A minibinder against bacterial 6,7-dimethyl-8-ribityllumazine synthase

Target sequence: MSSAPHLLIIEARFYEDIADALYEGAAKALDEVGATHDRIAVPGVLEIPAALSMVLTSMENDGTFYDGFVVLGCVIRGETTHYDIVANESARVLMDLIVDADLALGNGILTVENDEQAWARARVTDKDKGGAASRAALDMIRLRERLGV

Starting binder sequence: GLNFDLDEVQRKDPLRAARSLYYALERRGTGDEKRRFNELVQQIYDIADNHKGSEKELAEKIQRVKLKIARLFREFRDAHGLSFDFPDFQRPR

Computed backbone of the complex, before any changes:
């Protein structure tokens, strides 16, 4: 990169307050290193892989170039009627896209048992999984540069 | 047939999807699928040979073609009913 990397944050906003906390952490971690980002919101975690696929198609066709990606979302077992499907299928499809295209992606989708677990992971002052996802994406961007891929 | 051998493909595009697709196309590819792959590999050569800008611009151009190869790989799997770990995506020898 001649300058700071440019990333895309794709966020599922089904639990809006959790989504806000995840985004706060993710954006803060990017800001700390001077990275820039765009932001796309989707209704739920199951829509994240499709959104990423649409973005990749856009990049193929001279759309905005992103050096890396951050995905954010939350699935709570006691409040999600399709928990196992949402958690397992979204992760599987994301991994397929990542590996097929060598994407630099940080995954901040929370899969938790309850609201307390969600907040413990989302809060910037606690586990800060949104920030962790951004830092992972940045690490993978640097890895791809180092390997020339 | 395929216009490029595997070694040439790997020198220009080390993407795992490109390697897997090359093997699968050799075994099961239609003429149209092979033609589409050849065109994408040729785009990489053309970009590498003709690029006049920065290294960052070059990397972006190459990455955009790699995304097209990855998409072709997914379409091939879907059209042929193949899983990610299907043996046809592995080296035959």
């Amino acid at each position: 990169m001649s300058s700071a990397p440019h990333l895309l944050i794709i966020e599922a906003r089904f639990y809006e307050d959790i989504a806000d906390a995840l985004y706060e952490g993710a954006a803060k971690a990017l800001d700390e290193v001077g990275a820039t980002h765009d932001r796309i919101a989707v209704p739920g975690v199951l829509e994240i892989p499709a959104a990423l696929s649409m973005v990749l198609t856009s990049m193929e066709n001279d759309g905005t170039f992103y050096d890396g990606f951050v995905v954010l979302g939350c699935v709570i077992r006691g409040e999600t009627t399709h928990y196992d499907i949402v958690a397992n299928e979204s992760a599987r499809v994301l991994m397929d896209l990542i590996v097929d295209a060598d994407l630099a992606l940080g995954n901040g989708i929370l899969t938790v048992e309850n609201d307390e677990q969600a907040w413990a992971r989302a809060r910037v002052t606690d586990k800060d999984k949104g920030g962790a996802a951004s830092r992972a994406a940045l690490d993978m961007i640097r890895l791809r540069e180092r390997l020339g891929v | 047939g395929l216009n490029f051998d595997l070694d040439e493909v790997q020198r220009k595009d080390p993407l795992r999807a490109a390697r897997s697709l090359y093997y699968a196309l050799e075994r099961r590819g239609t003429g149209d699928e092979k033609r589409r792959f050849n065109e994408l590999v040729q785009q990489i050569y053309d970009i590498a040979d003709n690029h006049k800008g920065s290294e960052k611009e070059l990397a972006e151009k190459i990455q955009r073609v790699k995304l097209k190869i990855a998409r072709l790989f997914r379409e091939f799997r879907d059209a042929h009913g193949l899983s990610f770990d299907f043996p046809d995506f592995q080296r035959p020898r």

The target is 6,7-dimethyl-8-ribityllumazine synthase, an enzyme of riboflavin biosynthesis. The site combines a hydrophobic patch, formed by target L56, M59, F65 and A101, with a set of acidic residues that includes target E60, D62, D67, D100 and D102. The 93-residue binder lays its fourth helix across this surface, while the start of helix 2 and the preceding loop reach target D100 to D102. All judgments about binding here rest on computed structures and interface scores, not on experimental measurements. Each mutant is made from, and compared with, the best design so far, called the template.

1. F84R comes out ahead in the prediction. In this binder loop, the phenylalanine only grazes target V99 and D100, and the arginine makes no persistent contact in this model, so direct contacts do not explain the gain. Plausibly, a positive charge suits the acidic surroundings better than a poorly buried ring. The mutant becomes the template.

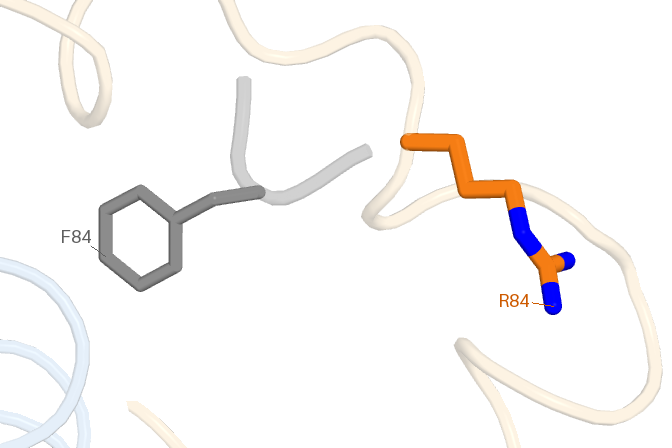
F84R, with the old binder superposed on the new pose and no target residue near enough to draw; close-ups show the old side chain in gray, the new one in orange and target residues in blue. These views use one predicted model apiece and draw its polar contacts as dashes; the text goes by what most predictions agree on, which may be fewer bonds.

2. The calculation strongly disfavors R64E. From helix 4, the arginine hydrogen-bonds to the backbone of target M59 and G63 and lies against target D62 and F65. With glutamate, no reliable binding pose emerges. A carboxylate cannot donate those hydrogen bonds and is probably repelled by target D62, so the template keeps R64.

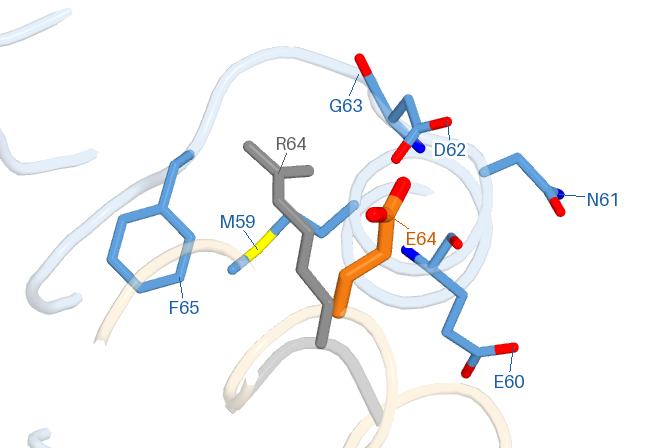
R64E superposed on the template's pose, beside target M59, D62, G63 and F65.

3. R16E leaves the prediction essentially level. The arginine, in helix 2, merely brushes target V99, and the glutamate finds no lasting partner. The charge reversal that is so costly at binder position 64 seems to matter little where the side chain is hardly engaged. The change is not kept.

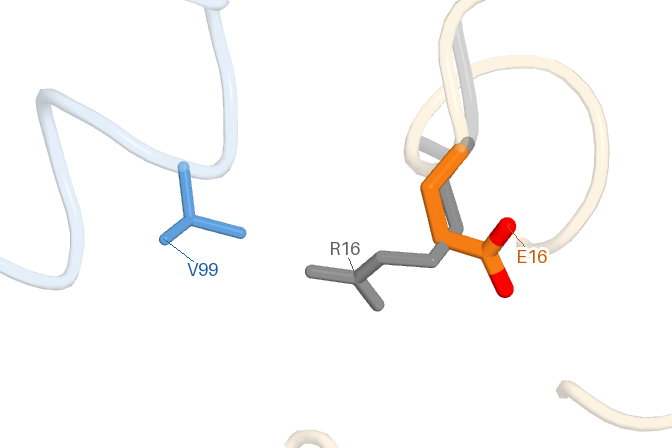
R16E next to target V99.

4. R16S/Q63F is favored by the calculation. Binder Q63 rests on target F65 and hydrogen-bonds to the backbone of target A101. Phenylalanine gives up that bond but packs more broadly, against target M59, F65 and R144. Binder S16 only skims target V99 and D102, while binder P14 gains contact with target V149. Better coverage of the hydrophobic patch is an attractive explanation, although the two changes are not tested separately. Both enter the template.

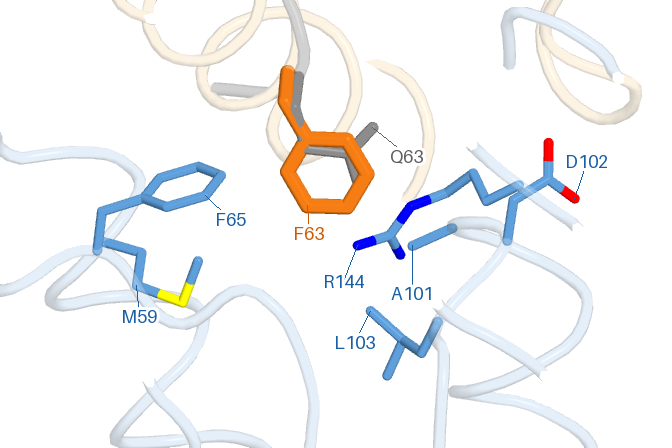
Q63F among target M59, F65, A101 and R144.

5. A70K/R77L falls far behind in the prediction. At binder position 70, lysine keeps the alanine's packing against target D100 and A101 and adds a hydrogen bond to the D100 backbone. Leucine at 77, however, loses the arginine's salt bridge to target D100. Binder P14, L15 and R84 also let go of target V149, A101 and D96, respectively. The missing salt bridge, crowding by the longer lysine, or both could be responsible, and the template stands.

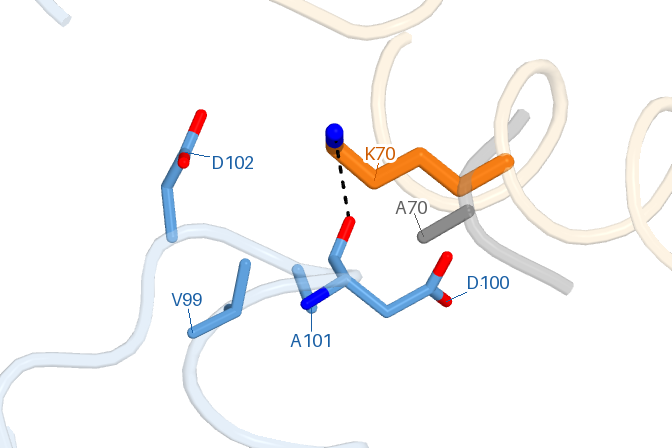
A70K beside target V99, D100, A101 and D102.

6. With A17S/K66N, the calculation shows no clear preference. Serine retains the alanine's contact with target D100 and adds a hydrogen bond to its backbone, while asparagine loses the lysine's glancing contact with target V149. Elsewhere, binder S16 gains hydrogen bonds to target D102, and binder R84 meets target V99. The extra polar contacts may do little more than repay the cost of displacing water. Neither change is carried forward.

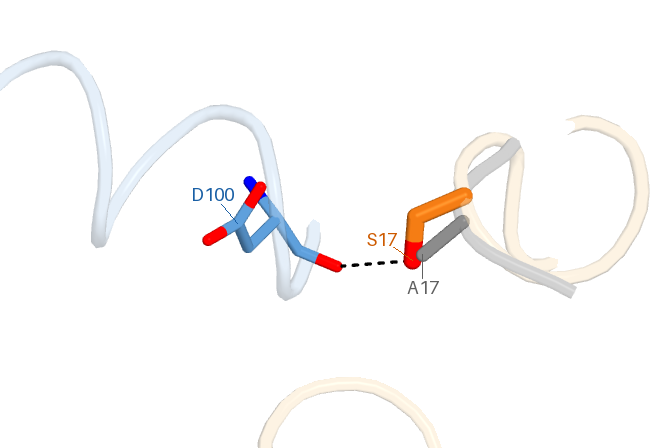
A17S against target D100.

7. L15F/R64E is heavily disfavored by the calculation. In the template, binder L15 sits against target A101 and binder R64 holds the backbone of target M59 and G63; the mutant cannot be placed with confidence. R64E has already had this effect alone, so the result says little about phenylalanine at 15. Both changes are dropped.

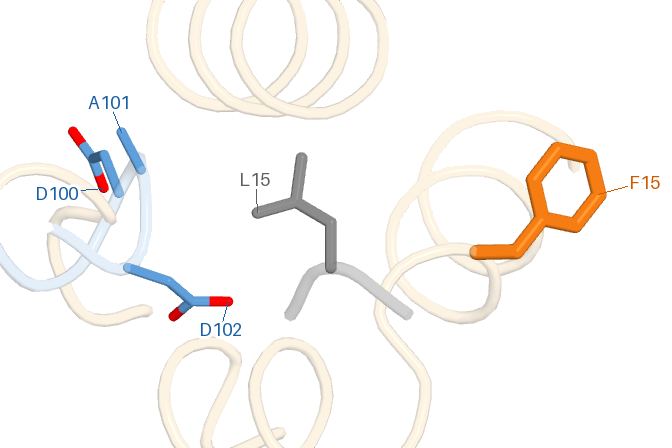
L15F overlaid on the template's pose, near target D100, A101 and D102.

8. The prediction puts E60K/L67F far behind. The binder's E60 leans on target F65 but lies close to the like charge of target D67, so lysine might seem a sensible replacement. Binder L67 fits against target L56, M59 and E60, where a rigid aromatic ring may be too bulky. The mutant has no dependable pose, however, and the blame cannot be assigned to either change. The template is unchanged.

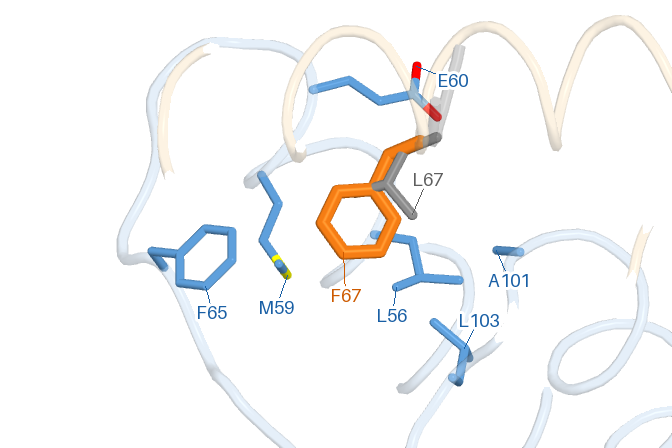
L67F overlaid on the template's pose, among target L56, M59, E60 and F65.

9. F63E is disfavored in the calculation by a wide margin. It removes the ring that contacts target M59, F65 and R144, and the model no longer settles on a convincing complex. Glutamate could in principle pair with target R144, but putting a charge against methionine and phenylalanine probably costs more than such a pair could return. Binder F63 stays.

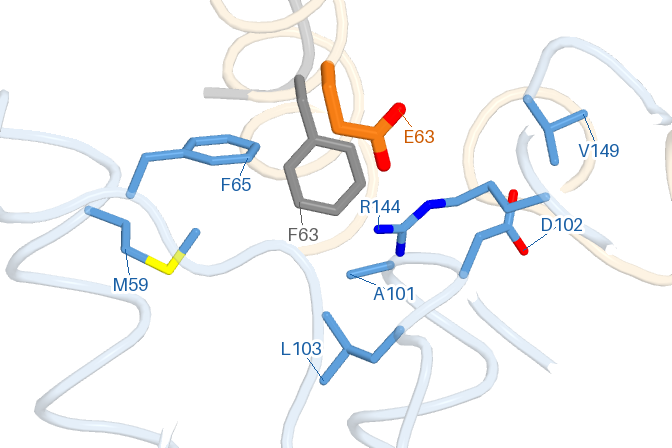
F63E superposed on the template's pose, with target M59, F65 and R144 nearby.

10. R64Y comes out far behind in the prediction. No trustworthy pose replaces the one in which the arginine bonds to the backbone of target M59 and G63. Since neutral tyrosine fares badly as well as glutamate, charge repulsion is unlikely to be the whole story. This target loop seems to need the arginine's combination of reach, positive charge and hydrogen-bond donors, and the template retains it.

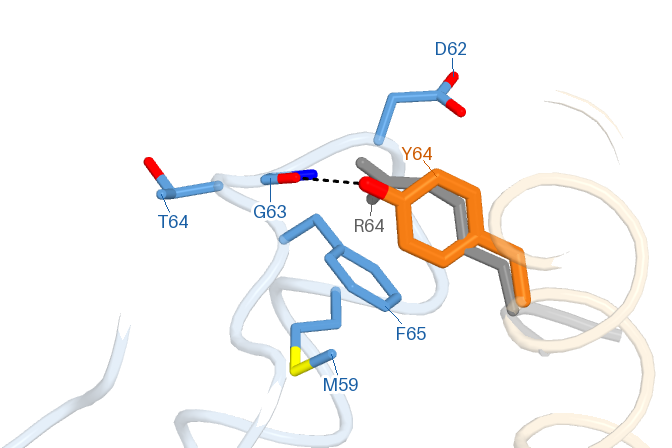
R64Y beside target M59, D62, G63, T64 and F65.

11. The calculation favors L15S/A24G. Serine trades the leucine's packing against target A101 for a light touch on target D102. Binder position 24, in helix 2, has no consistent contact as either alanine or glycine. The contacts do not account for the gain, and either change could be its source. Both are carried forward.

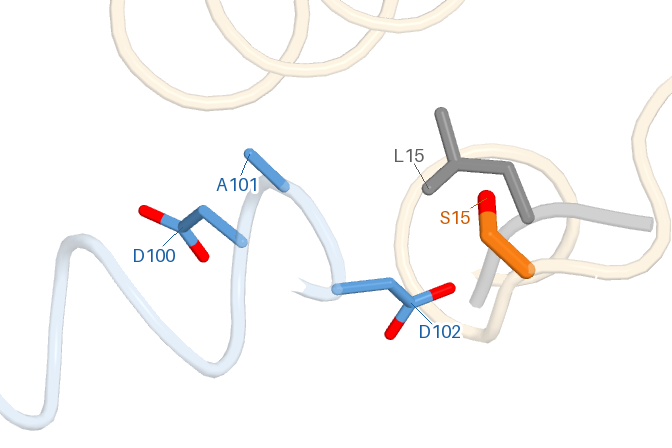
L15S near target D100, A101 and D102.

12. P14H/R64Y trails the template by a long way in the prediction. Histidine keeps the proline's contact with target V149. Tyrosine lies against target M59 and F65 and hydrogen-bonds to the backbone of target G63, but it lacks the arginine's bond to target M59 and its contact with target D62. Binder F63 also parts from target R144, and new hydrogen bonds from binder S16 and R84 to the backbone of target V99 and D96 do not compensate. Given mutant 10, R64Y is the likelier cause, and neither change is kept.

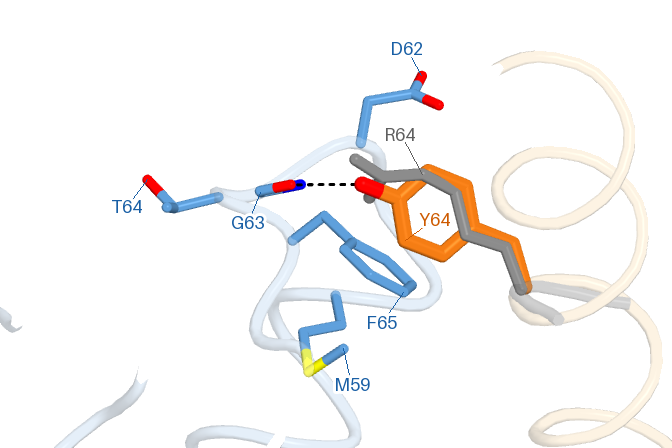
R64Y in the double mutant, with target M59, D62, G63 and F65.

13. F63W/K66Y is sharply disfavored by the calculation. Tryptophan keeps target F65 and R144 and reaches target D102 and V149, but loses target M59. Tyrosine gives up the lysine's faint contacts with target G148 and V149. Further along helix 4, binder A70 and R71 lose their packing against target D100 and E60, even as binder S16 and R84 pick up target D102 and V99. The larger ring at 63 may shift the helix, though K66Y could contribute. The template remains as it is.

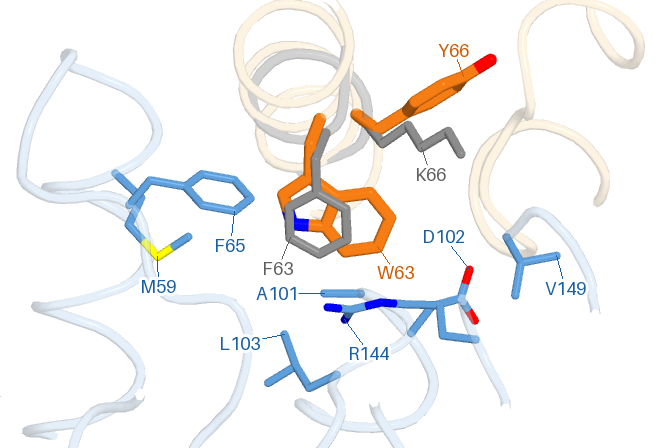
F63W/K66Y with target M59, F65, D102, R144 and V149.

14. D13F moves ahead in the prediction. Neither side chain at this binder loop position holds a contact with the target. The differences appear elsewhere: binder S16 hydrogen-bonds to target D102 through both backbone and side chain, and binder K66 bonds to the backbone of target G148. Removing a negative charge may help near an acidic site, or the loop may settle differently. The S16 bonds alone are a doubtful explanation, since they also appear in mutants 6 and 13. D13F joins the template.

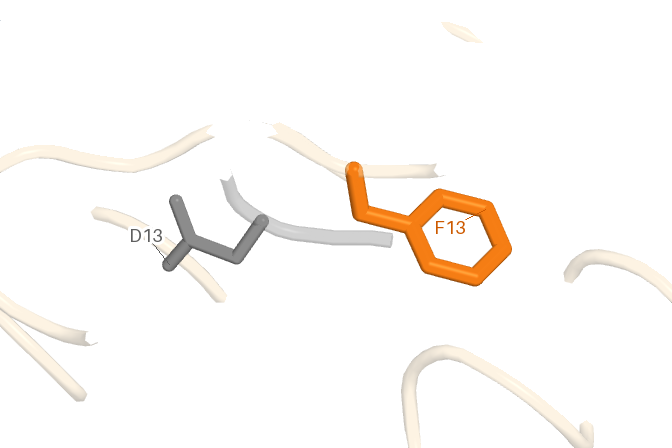
D13F, with no target residue close enough to be shown.

15. S15N/L67K lands far behind in the prediction. The template's S15 only grazes target D102, whereas its L67 is seated against target M59 and E60, and the mutant yields no credible pose. A charge forced against the methionine seems the more probable problem, despite the neighboring glutamate, but the pair does not isolate it. Neither change is adopted.

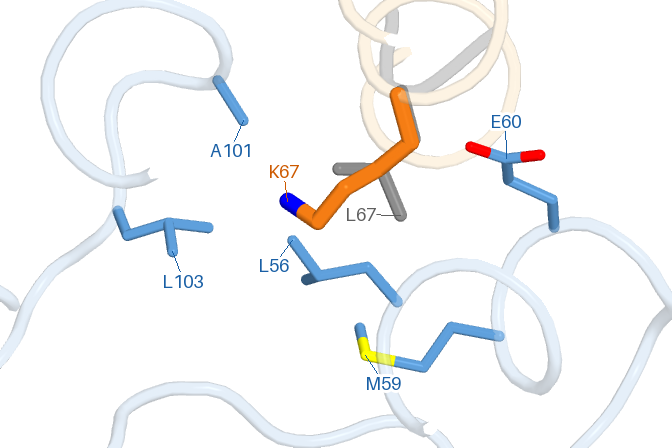
L67K overlaid on the template's pose, among target L56, M59, E60, A101 and L103.

The best design overall is mutant 14, which carries D13F/L15S/R16S/A24G/Q63F/F84R relative to the start. It comes out far ahead of the starting binder in the prediction, and its interface is modelled with confidence.

Final binder sequence: GLNFDLDEVQRKFPSSAARSLYYGLERRGTGDEKRRFNELVQQIYDIADNHKGSEKELAEKIFRVKLKIARLFREFRDAHGLSRDFPDFQRPR

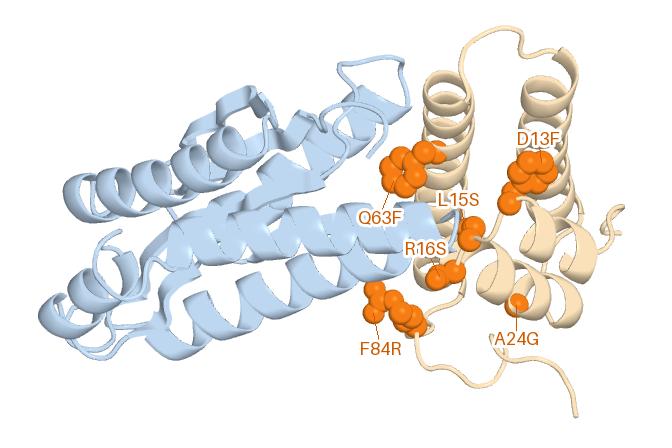
The final complex, with the target in pale blue, the binder in pale orange and the side chains that differ from the start as orange spheres.

Against this target, the predictions favor a helix with a fitted hydrophobic center flanked by basic side chains. Binder F63 and L67 together cover target M59 and F65, and the small A70 sits against target D100 and A101. The clearest single requirement is arginine at binder position 64, donating hydrogen bonds to the backbone of target M59 and G63. Around this center, the final model has salt bridges from binder K56 to target D67, from binder R71 to target E60, from binder R77 to target D100, and from binder R84 to target D96 and D100. The binder's edge at positions 13 to 17 is more forgiving, with S16 supplying hydrogen bonds to target D102.

The predictions argue against replacing binder R64 with an acidic or aromatic residue, and against an acid at 63. On the less certain evidence of paired changes, they also discourage tryptophan at 63, added bulk or charge at 67 and 70, and loss of the arginine at 77. Extra hydrogen bonds at the rim are not predicted to make up for a disturbed fit along helix 4.